# Substitutions at a nanobody interface with an Armillaria DRBM protein

The starting design is a 114-residue nanobody that sits across the strands and a neighbouring helix of its target, a DRBM domain-containing protein from Armillaria. All structures and changes in binding described here are computational predictions, not experimental observations.

Target sequence: MPSNRGTVELNNYLQSKGMLASLSWIESISGPRYGPTWTCICKIDGQVRGIGTGAQKHVARDVAASQALNTLIERHQ

Starting design: QVQLVESGGGLVQVGGSLRLSCVVSGSTFSGQLIGWYRQAPGKRREMVADIFTPAIIFYAGSVKGRFTISRDNAKKTSYLQMNNVKPEDTGVYYCRLLAGRQYWGQGTQVTVSS

In silico complex, binder last:
């Protein structure tokens, strides 16, 4: 099954715009020891653009990255 | 349709306090990032504060210690308590919901006078 990695797509987009250096991550783990939750926060140019949660870090990162990408390709309303 | 409505802006004296509110409708609110941004004339919109949970909060360095962001999930509302305001806090304050997409309110004007 092919999967689109949100992190890969975001990195490719930012690289194509010369903005990859503006990307930073904040990652934390919380909750009970038996079922912890990762929270991954994607910041671009000093602004939070994505946040993701999940049982595994890579899942939380991909969710955050996809959300961030969506905010970058949105047209102004 | 998602709608964000700010209120509570106005004229405030240097050193004073003001509380802004943002009511969200048409979207889930719990589990989403809600925050406040501001824009002074001729300047870019800048982040002021973002809150995910009471344990995950971000502040701009210029407001840390003076402003407090909070949320009431039952009311789908975020608050920005502005204390010890300074002239540089003047601007239009926008709330932003990050819920798959980025949603913005119309803004509320805050003017700090001496």
């Amino acid at each position: 099954m092919p999967s689109n990695r949100g992190t890969v797509e975001l990195n490719n987009y930012l690289q194509s715009k010369g903005m990859l250096a503006s990307l930073s991550w904040i990652e934390s783990i919380s909750g009970p020891r038996y079922g912890p939750t990762w929270t991954c926060i994607c910041k671009i140019d000093g602004q939070v653009r994505g946040i993701g949660t999940g049982a595994q870090k890579h899942v939380a990162r991909d969710v955050a990255a996809s959300q961030a990408l969506n905010t970058l390709i949105e047209r102004h309303q | 349709q998602v709608q964000l409505v700010e209120s509570g802006g106005g004229l405030v004296q240097v050193g004073g306090s003001l509380r802004l509110s943002c009511v969200v409708s048409g979207s889930t609110f719990s589990g989403q990032l809600i925050g406040w941004y501001r824009q002074a004339p001729g300047k870019r919109r800048e982040m002021v504060a973002d809150i995910f949970t009471p344990a995950i909060i971000f502040y701009a360095g210029s407001v840390k210690g003076r402003f407090t962001i909070s949320r009431d999930n039952a009311k789908k509302t975020s608050y920005l308590q502005m204390n010890n305001v300074k002239p540089e806090d003047t601007g239009v304050y926008y709330c932003r919901l990050l819920a798959g997409r980025q949603y913005w309110g119309q803004g509320t004007q805050v003017t700090v006078s001496s």

Residues are numbered sequentially along each chain, not by an antibody scheme. Binder Leu33 in CDR1, with Phe52 and Phe58 in CDR2, covers a largely hydrophobic strand surface that includes target Ile26, Ile41, Val48 and Ile51. Framework Tyr37 hydrogen-bonds to target Gln47. In CDR3, Arg96 hydrogen-bonds to the backbone of target Val48, Leu98 lies between strand and helix, and Arg101 and Gln102 meet the helix at target Glu74 and Thr71, respectively.

## CDR2 and the surrounding loops

The first design carries F52P+R96N. Binder Phe52 rests against target Thr39, Ile51 and Thr53, while Arg96 holds the backbone of target Val48. The modelled interaction gets much weaker, and the starting sequence remains the working design. No reliable binding arrangement emerges. Proline may distort CDR2, and asparagine may be too short to supply the hydrogen bond, but the two effects cannot be separated.

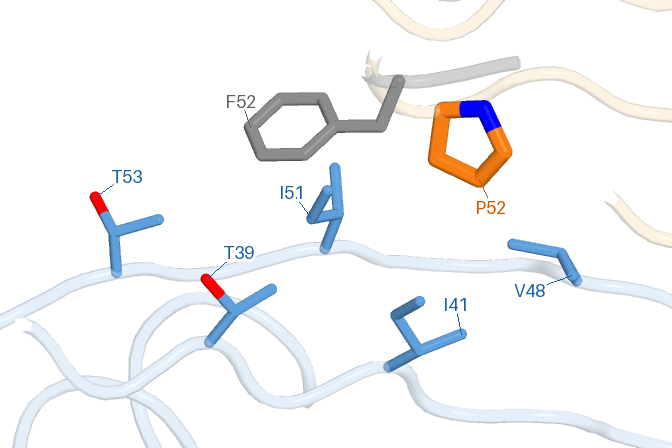
The F52P site near target Thr39, Ile51 and Thr53, with the old side chain in gray, the new one in orange and target residues in blue. Each close-up shows one of several predicted models, with close polar atoms joined by dashes; the text follows the consensus of the predictions, so the two can differ.

F58R replaces the binder ring that lies against target Ile26, Ile41 and Val48. The result is a far weaker modelled interaction, and Phe58 stays. The nanobody can no longer be placed with confidence, probably because a charged group is costly to bury among these aliphatic side chains.

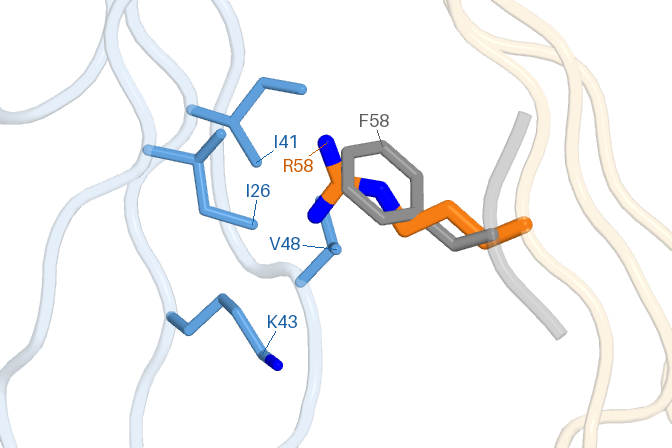
F58R beside target Ile26, Ile41, Lys43 and Val48.

In Q32A+G100L, the binder gives up Gln32, which has no lasting target contact, and Gly100, which grazes target Gln67 and Asn70. The modelled interaction is essentially unchanged, and the pair is not kept. Leu100 only brushes target Gln67, while binder Ala99 gains a backbone hydrogen bond to that residue. Both substituted positions seem peripheral enough to accept a change in size.

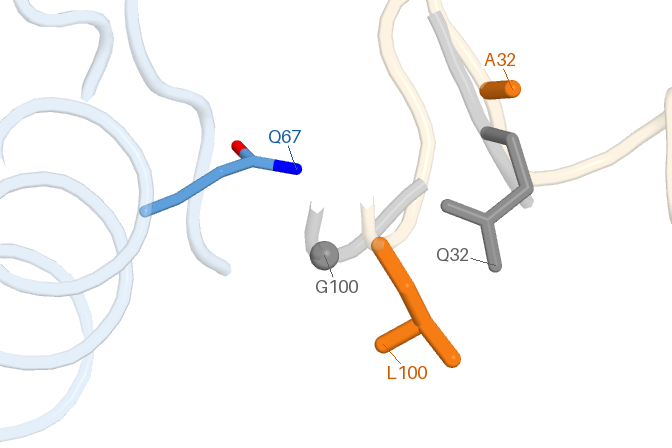
Q32A+G100L, shown with target Gln67.

D50L+Q102N alters binder Asp50, in marginal contact with target Val48, and Gln102, which leans on target Thr71. This design weakens the modelled interaction sharply and is set aside. It yields no dependable structure from which to read new contacts. Asp50 may help organize the binder's own surface, or the shorter Asn102 may fall short of the helix; either substitution could be responsible.

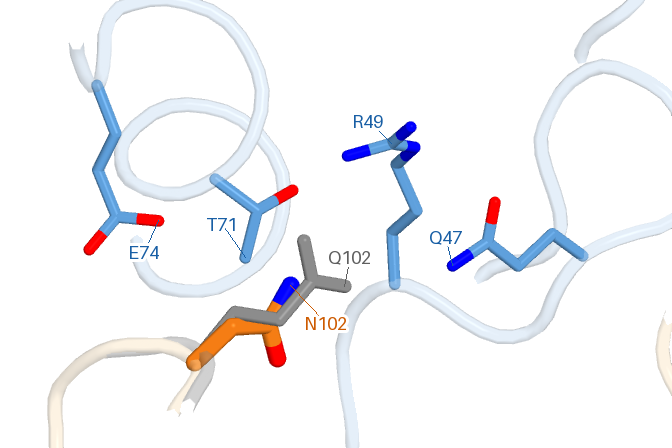
Q102N overlaid on the working design's pose, with target Gln47, Arg49, Thr71 and Glu74.

## CDR1 over the target strands

L33F exchanges the binder leucine that touches target Val48 and Ile51 for an aromatic residue. The modelled interaction gets stronger, and this becomes the working design. Phe33 keeps those contacts and also reaches target Ile41, while binder Leu98 gains contact with target Val48. The larger ring appears to cover the hydrophobic patch more completely.

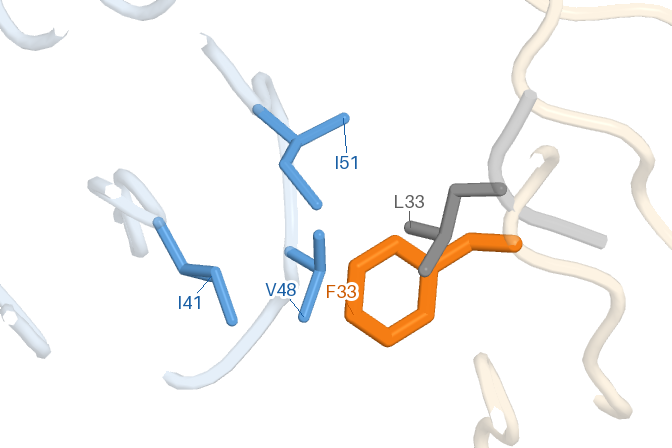
L33F over target Ile41, Val48 and Ile51.

F33Y adds a hydroxyl to that ring, which now spans target Ile41, Val48 and Ile51. A weaker modelled interaction follows, so Phe33 is retained. Tyr33 loses target Ile41, and binder Phe58 loses target Val48, although binder Tyr37 gains a hydrogen bond to target Gln47 and Phe52 a contact with target Thr39. The hydroxyl probably fits poorly in these nonpolar surroundings and shifts the ring.

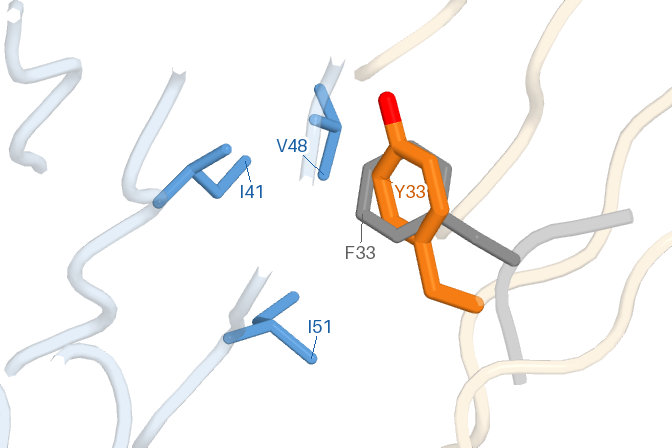
F33Y with target Ile41, Val48 and Ile51.

## CDR3 along the helix, and the edge of CDR1

Q102L puts leucine in place of the binder glutamine resting on target Thr71. It strengthens the modelled interaction and joins L33F in the working design. Leu102 still meets Thr71, binder Leu98 gains contact with target Gly50, and binder Arg96 now lies near the similarly charged target Arg49. A nonpolar side chain may suit the methyl group of Thr71 better than an amide does, enough to outweigh any repulsion between the arginines.

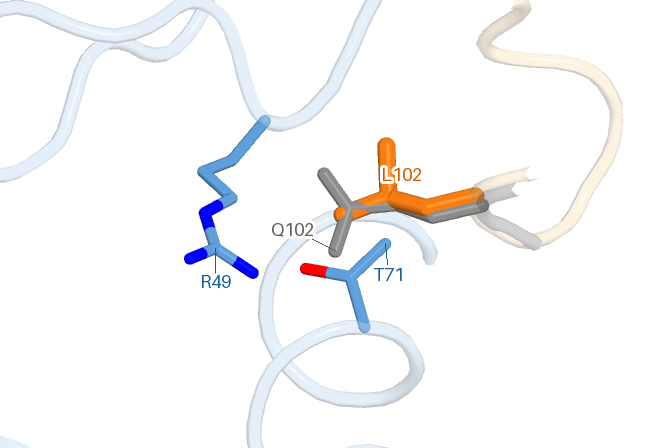
Q102L next to target Arg49 and Thr71.

L98T changes the binder residue that lies across target Val48, Arg49 and Gly50 on the strand and Gln67 on the helix. The modelled interaction becomes much weaker, and Leu98 stays. No convincing complex is predicted. Threonine is shorter, more polar and branched close to the backbone, so it probably cannot fill the space between strand and helix.

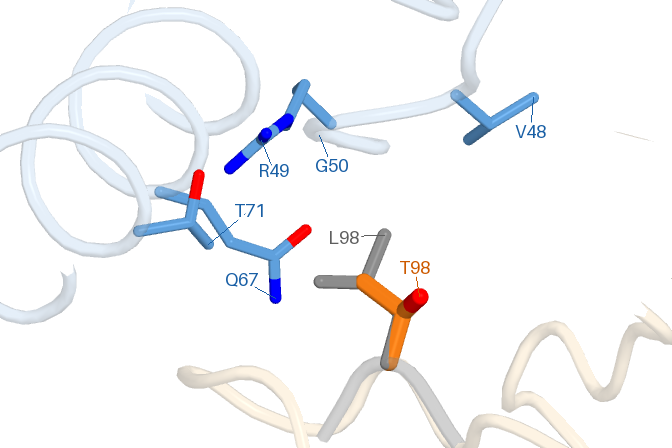
L98T overlaid on the working design's pose, with target Val48, Arg49, Gly50 and Gln67.

L98D replaces the same leucine with an acid, beside target Arg49 and the other strand and helix contacts. Here too the modelled interaction is far weaker, and the substitution is dropped. The binder's placement is again uncertain. Any attraction to Arg49 apparently fails to repay the burial of a carboxylate, and both results at position 98 suggest a need for nonpolar bulk.

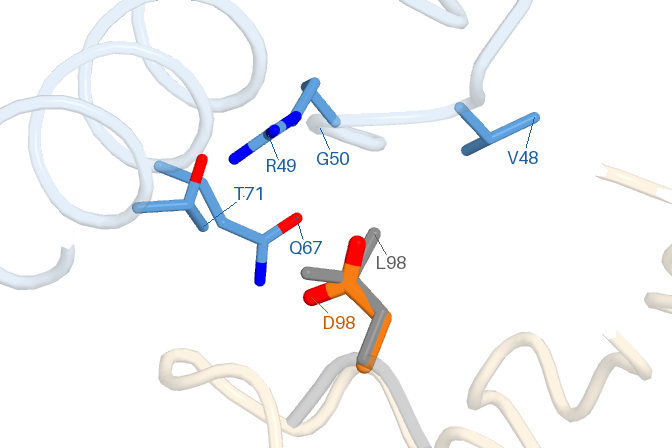
L98D superimposed on the working design's pose, among target Val48, Arg49, Gly50 and Gln67.

S30A removes the hydroxyl from a CDR1 serine that makes no persistent contact with the target. The modelled interaction stays about the same, and the working design keeps Ser30. Alanine does not engage the target either, which is the likely reason it matters so little.

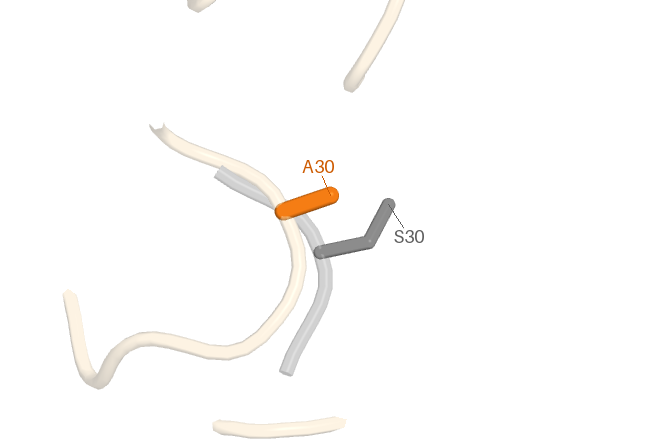
S30A, with no target residue close enough to be drawn.

Q32K+G100K introduces lysines at binder Gln32, still without a stable target contact, and Gly100, whose backbone now hydrogen-bonds to target Asn70. The modelled interaction grows stronger, and both substitutions are carried forward. Lys32 finds no regular partner, and Lys100 keeps the backbone bond. Binder Ala99 gains a backbone hydrogen bond to target Gln67, while Leu98 loses target Gly50.

These contacts do not readily explain the gain, since the Ala99 bond also appears with Q32A+G100L, to no net benefit. Longer-range attraction to acidic target residues such as Glu74 is possible, but neither lysine can be credited alone.

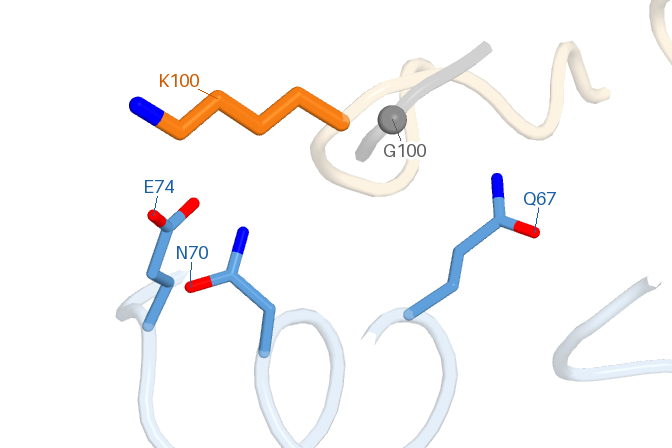
G100K near target Gln67, Asn70 and Glu74.

## The surface around target Val48

F33R places a charged side chain where the binder's phenylalanine covers target Ile41, Val48 and Ile51. The modelled interaction weakens greatly, leaving the working design as it is. No well-defined binding mode remains. As at position 58, the likely cause is a charge stripped of water on a surface that offers it no partner.

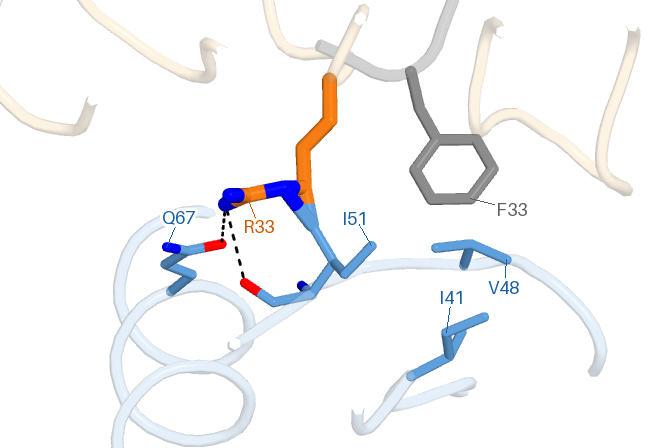
F33R with target Ile41, Val48, Ile51 and Gln67.

F33M sets a flexible, nonpolar chain in place of the ring on that same patch. This also gives a much weaker modelled interaction and is not kept. Met33 retains only target Val48, though binder Ile56 picks up target Thr39 and Leu98 regains target Gly50. Hydrophobicity alone seems insufficient here, and a broad, rigid shape probably matters as well.

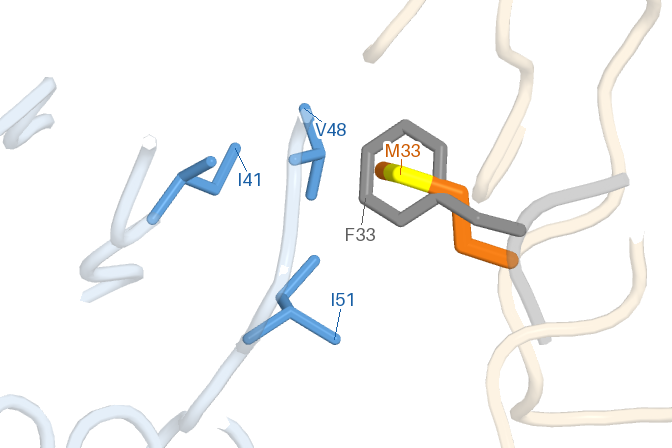
F33M against target Ile41, Val48 and Ile51.

F33L restores the starting residue at the binder position that contacts target Ile41, Val48 and Ile51. The modelled interaction gets weaker, and Phe33 remains. Leu33 holds Val48 and Ile51 but misses Ile41, while binder Leu98 recovers target Gly50. This mirrors L33F and supports the inference that reaching Ile41 is part of phenylalanine's advantage.

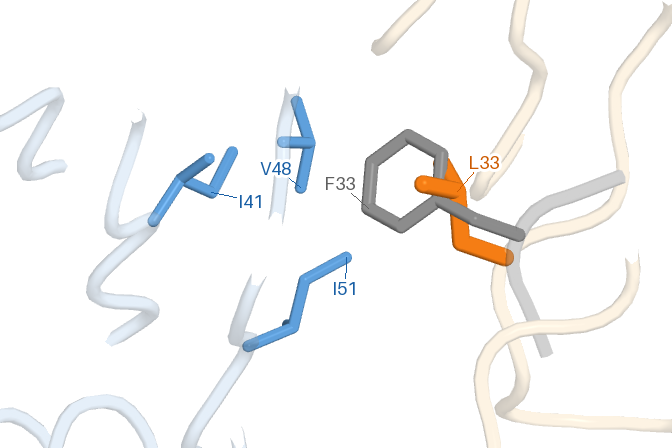
F33L beside target Ile41, Val48 and Ile51.

R96K keeps the charge of binder Arg96, which hydrogen-bonds to the backbone of target Val48 and lies near target Arg49. With lysine the modelled interaction is weaker, so arginine is retained. Lys96 preserves the bond and is no longer close to Arg49, while binder Asp50 and Leu98 gain contacts with target Val48 and Gly50, respectively. The contacts do not account for the loss; arginine's flat guanidinium group may offer better bonding geometry.

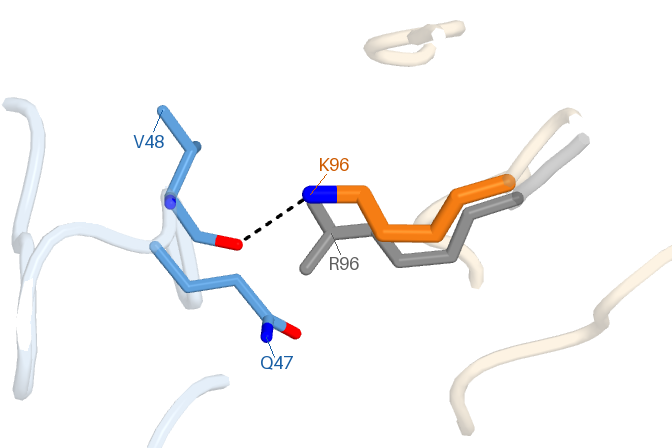
R96K next to target Gln47 and Val48.

R96Y substitutes an aromatic ring for the same arginine, the partner of the target's Val48 backbone. The modelled interaction is much weaker, and the design is discarded. Tyr96 loses the hydrogen bond and only skims Val48, although binder Trp104 comes into contact with target Gln47. Because lysine keeps the bond and costs less, this backbone link is probably an important anchor.

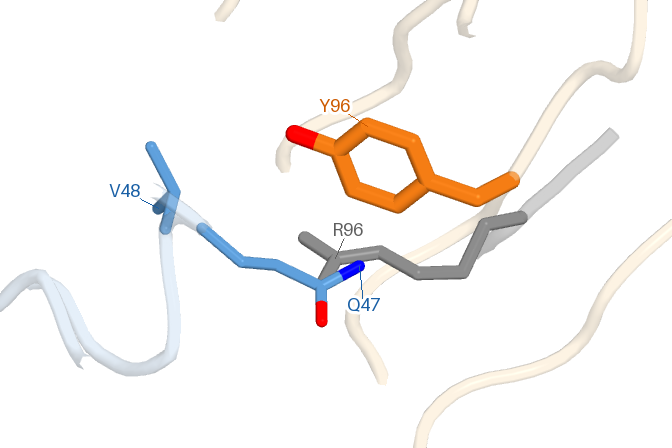
R96Y shown with target Gln47 and Val48.

## CDR2 and CDR3 on either side of the patch

F52A+R101S shortens binder Phe52, now resting on target Ile51, and Arg101, which forms a salt bridge with target Glu74. Together they weaken the modelled interaction, and neither is adopted. Ala52 has no sustained target contact, whereas Ser101 still hydrogen-bonds to Glu74. The cost could come from the lost nonpolar contact, the lost charge pair, or both.

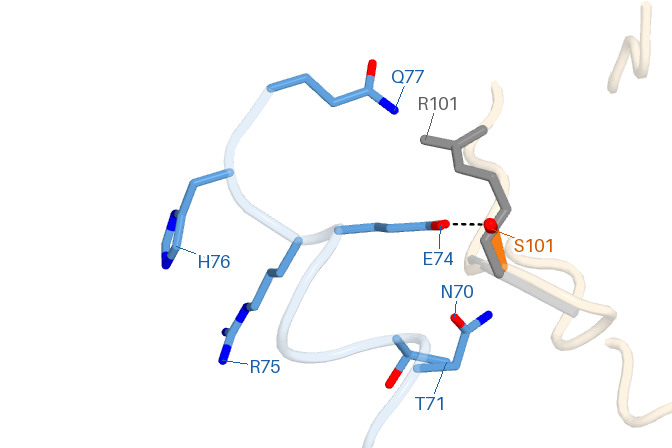
R101S near target Asn70, Thr71, Glu74 and Arg75.

F52K changes only the binder ring that covers target Ile51. The modelled interaction gets far weaker, and Phe52 stays. The prediction does not settle on a trustworthy complex. Since the design containing Ala52 suffers less, a charge beside Ile51 may be more disruptive than simply removing the ring.

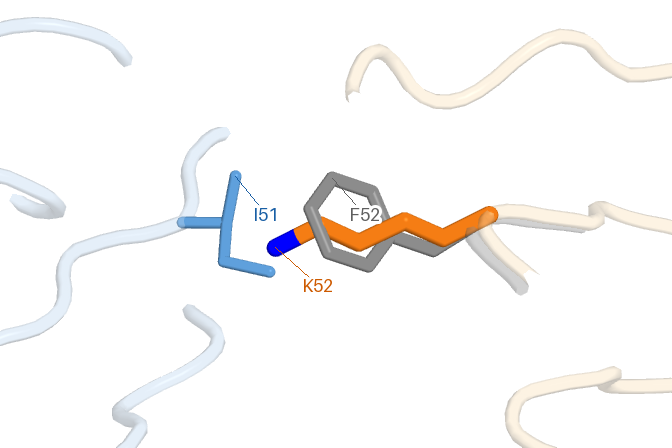
F52K overlaid on the working design's pose, beside target Ile51.

F58V puts a smaller, branched side chain where binder Phe58 meets target Ile26, Ile41 and Val48. The modelled interaction gets stronger, and the substitution enters the working design. Val58 keeps Ile26 and Val48 but gives up Ile41. Binder Tyr37 gains a hydrogen bond to the backbone of target Val48, Arg45 a backbone hydrogen bond to target Gln47, and Asp50 a contact with target Val48. The bond from binder Ala99 to target Gln67 is lost. Valine, nonpolar unlike the earlier arginine, may preserve the hydrophobic fit while letting the framework settle closer to the strand.

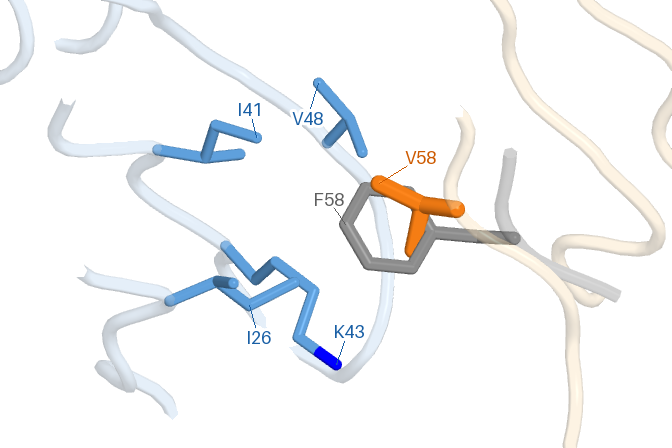
F58V among target Ile26, Ile41, Lys43 and Val48.

## The whole interface

The best design overall is Q32K+L33F+F58V+G100K+Q102L. Its modelled interaction is much stronger than that of the starting design, and its interface is predicted with confidence.

Final design: QVQLVESGGGLVQVGGSLRLSCVVSGSTFSGKFIGWYRQAPGKRREMVADIFTPAIIVYAGSVKGRFTISRDNAKKTSYLQMNNVKPEDTGVYYCRLLAKRLYWGQGTQVTVSS

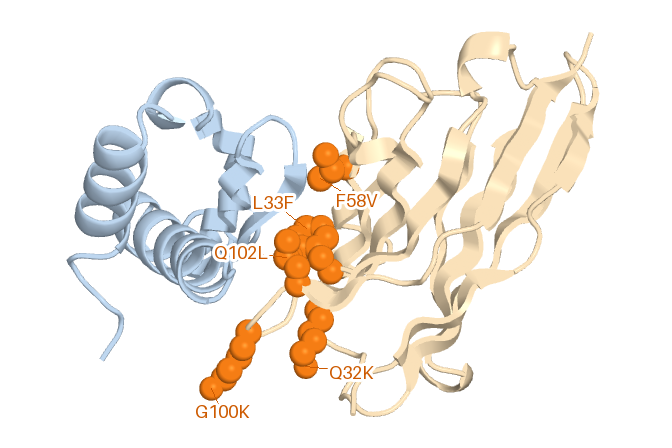
The whole final complex, with the target in pale blue, the binder in pale orange and side chains that differ from the start as orange spheres.

The predictions favor a binder that covers target Ile26, Ile41, Val48 and Ile51 with nonpolar side chains sized to each site. Among the residues tried, these are phenylalanine at binder positions 33 and 52 and the smaller valine at 58. Toward the helix they favor leucine at 98, spanning target Val48, Arg49 and Gln67, and leucine at 102, against target Arg49 and Thr71.

Polar contacts border this core. Arginine is the preferred residue at binder position 96, where it joins Tyr37 in hydrogen-bonding to the backbone of target Val48. In the final framework, Arg45 makes a backbone hydrogen bond to target Gln47 and Arg44 a salt bridge with target Asp45, though no design tests these directly. Binder positions 30, 32 and 100 tolerate the changes tried, and lysines at 32 and 100 are favored as a pair.

The predictions argue against positive charge at binder positions 33, 52 and 58, against short polar or acidic residues at 98, and against losing the backbone hydrogen bond from 96. Even conservative exchanges, such as tyrosine for Phe33 or lysine for Arg96, are predicted to weaken binding, so the centre of this site appears to need a close match in shape as well as chemistry.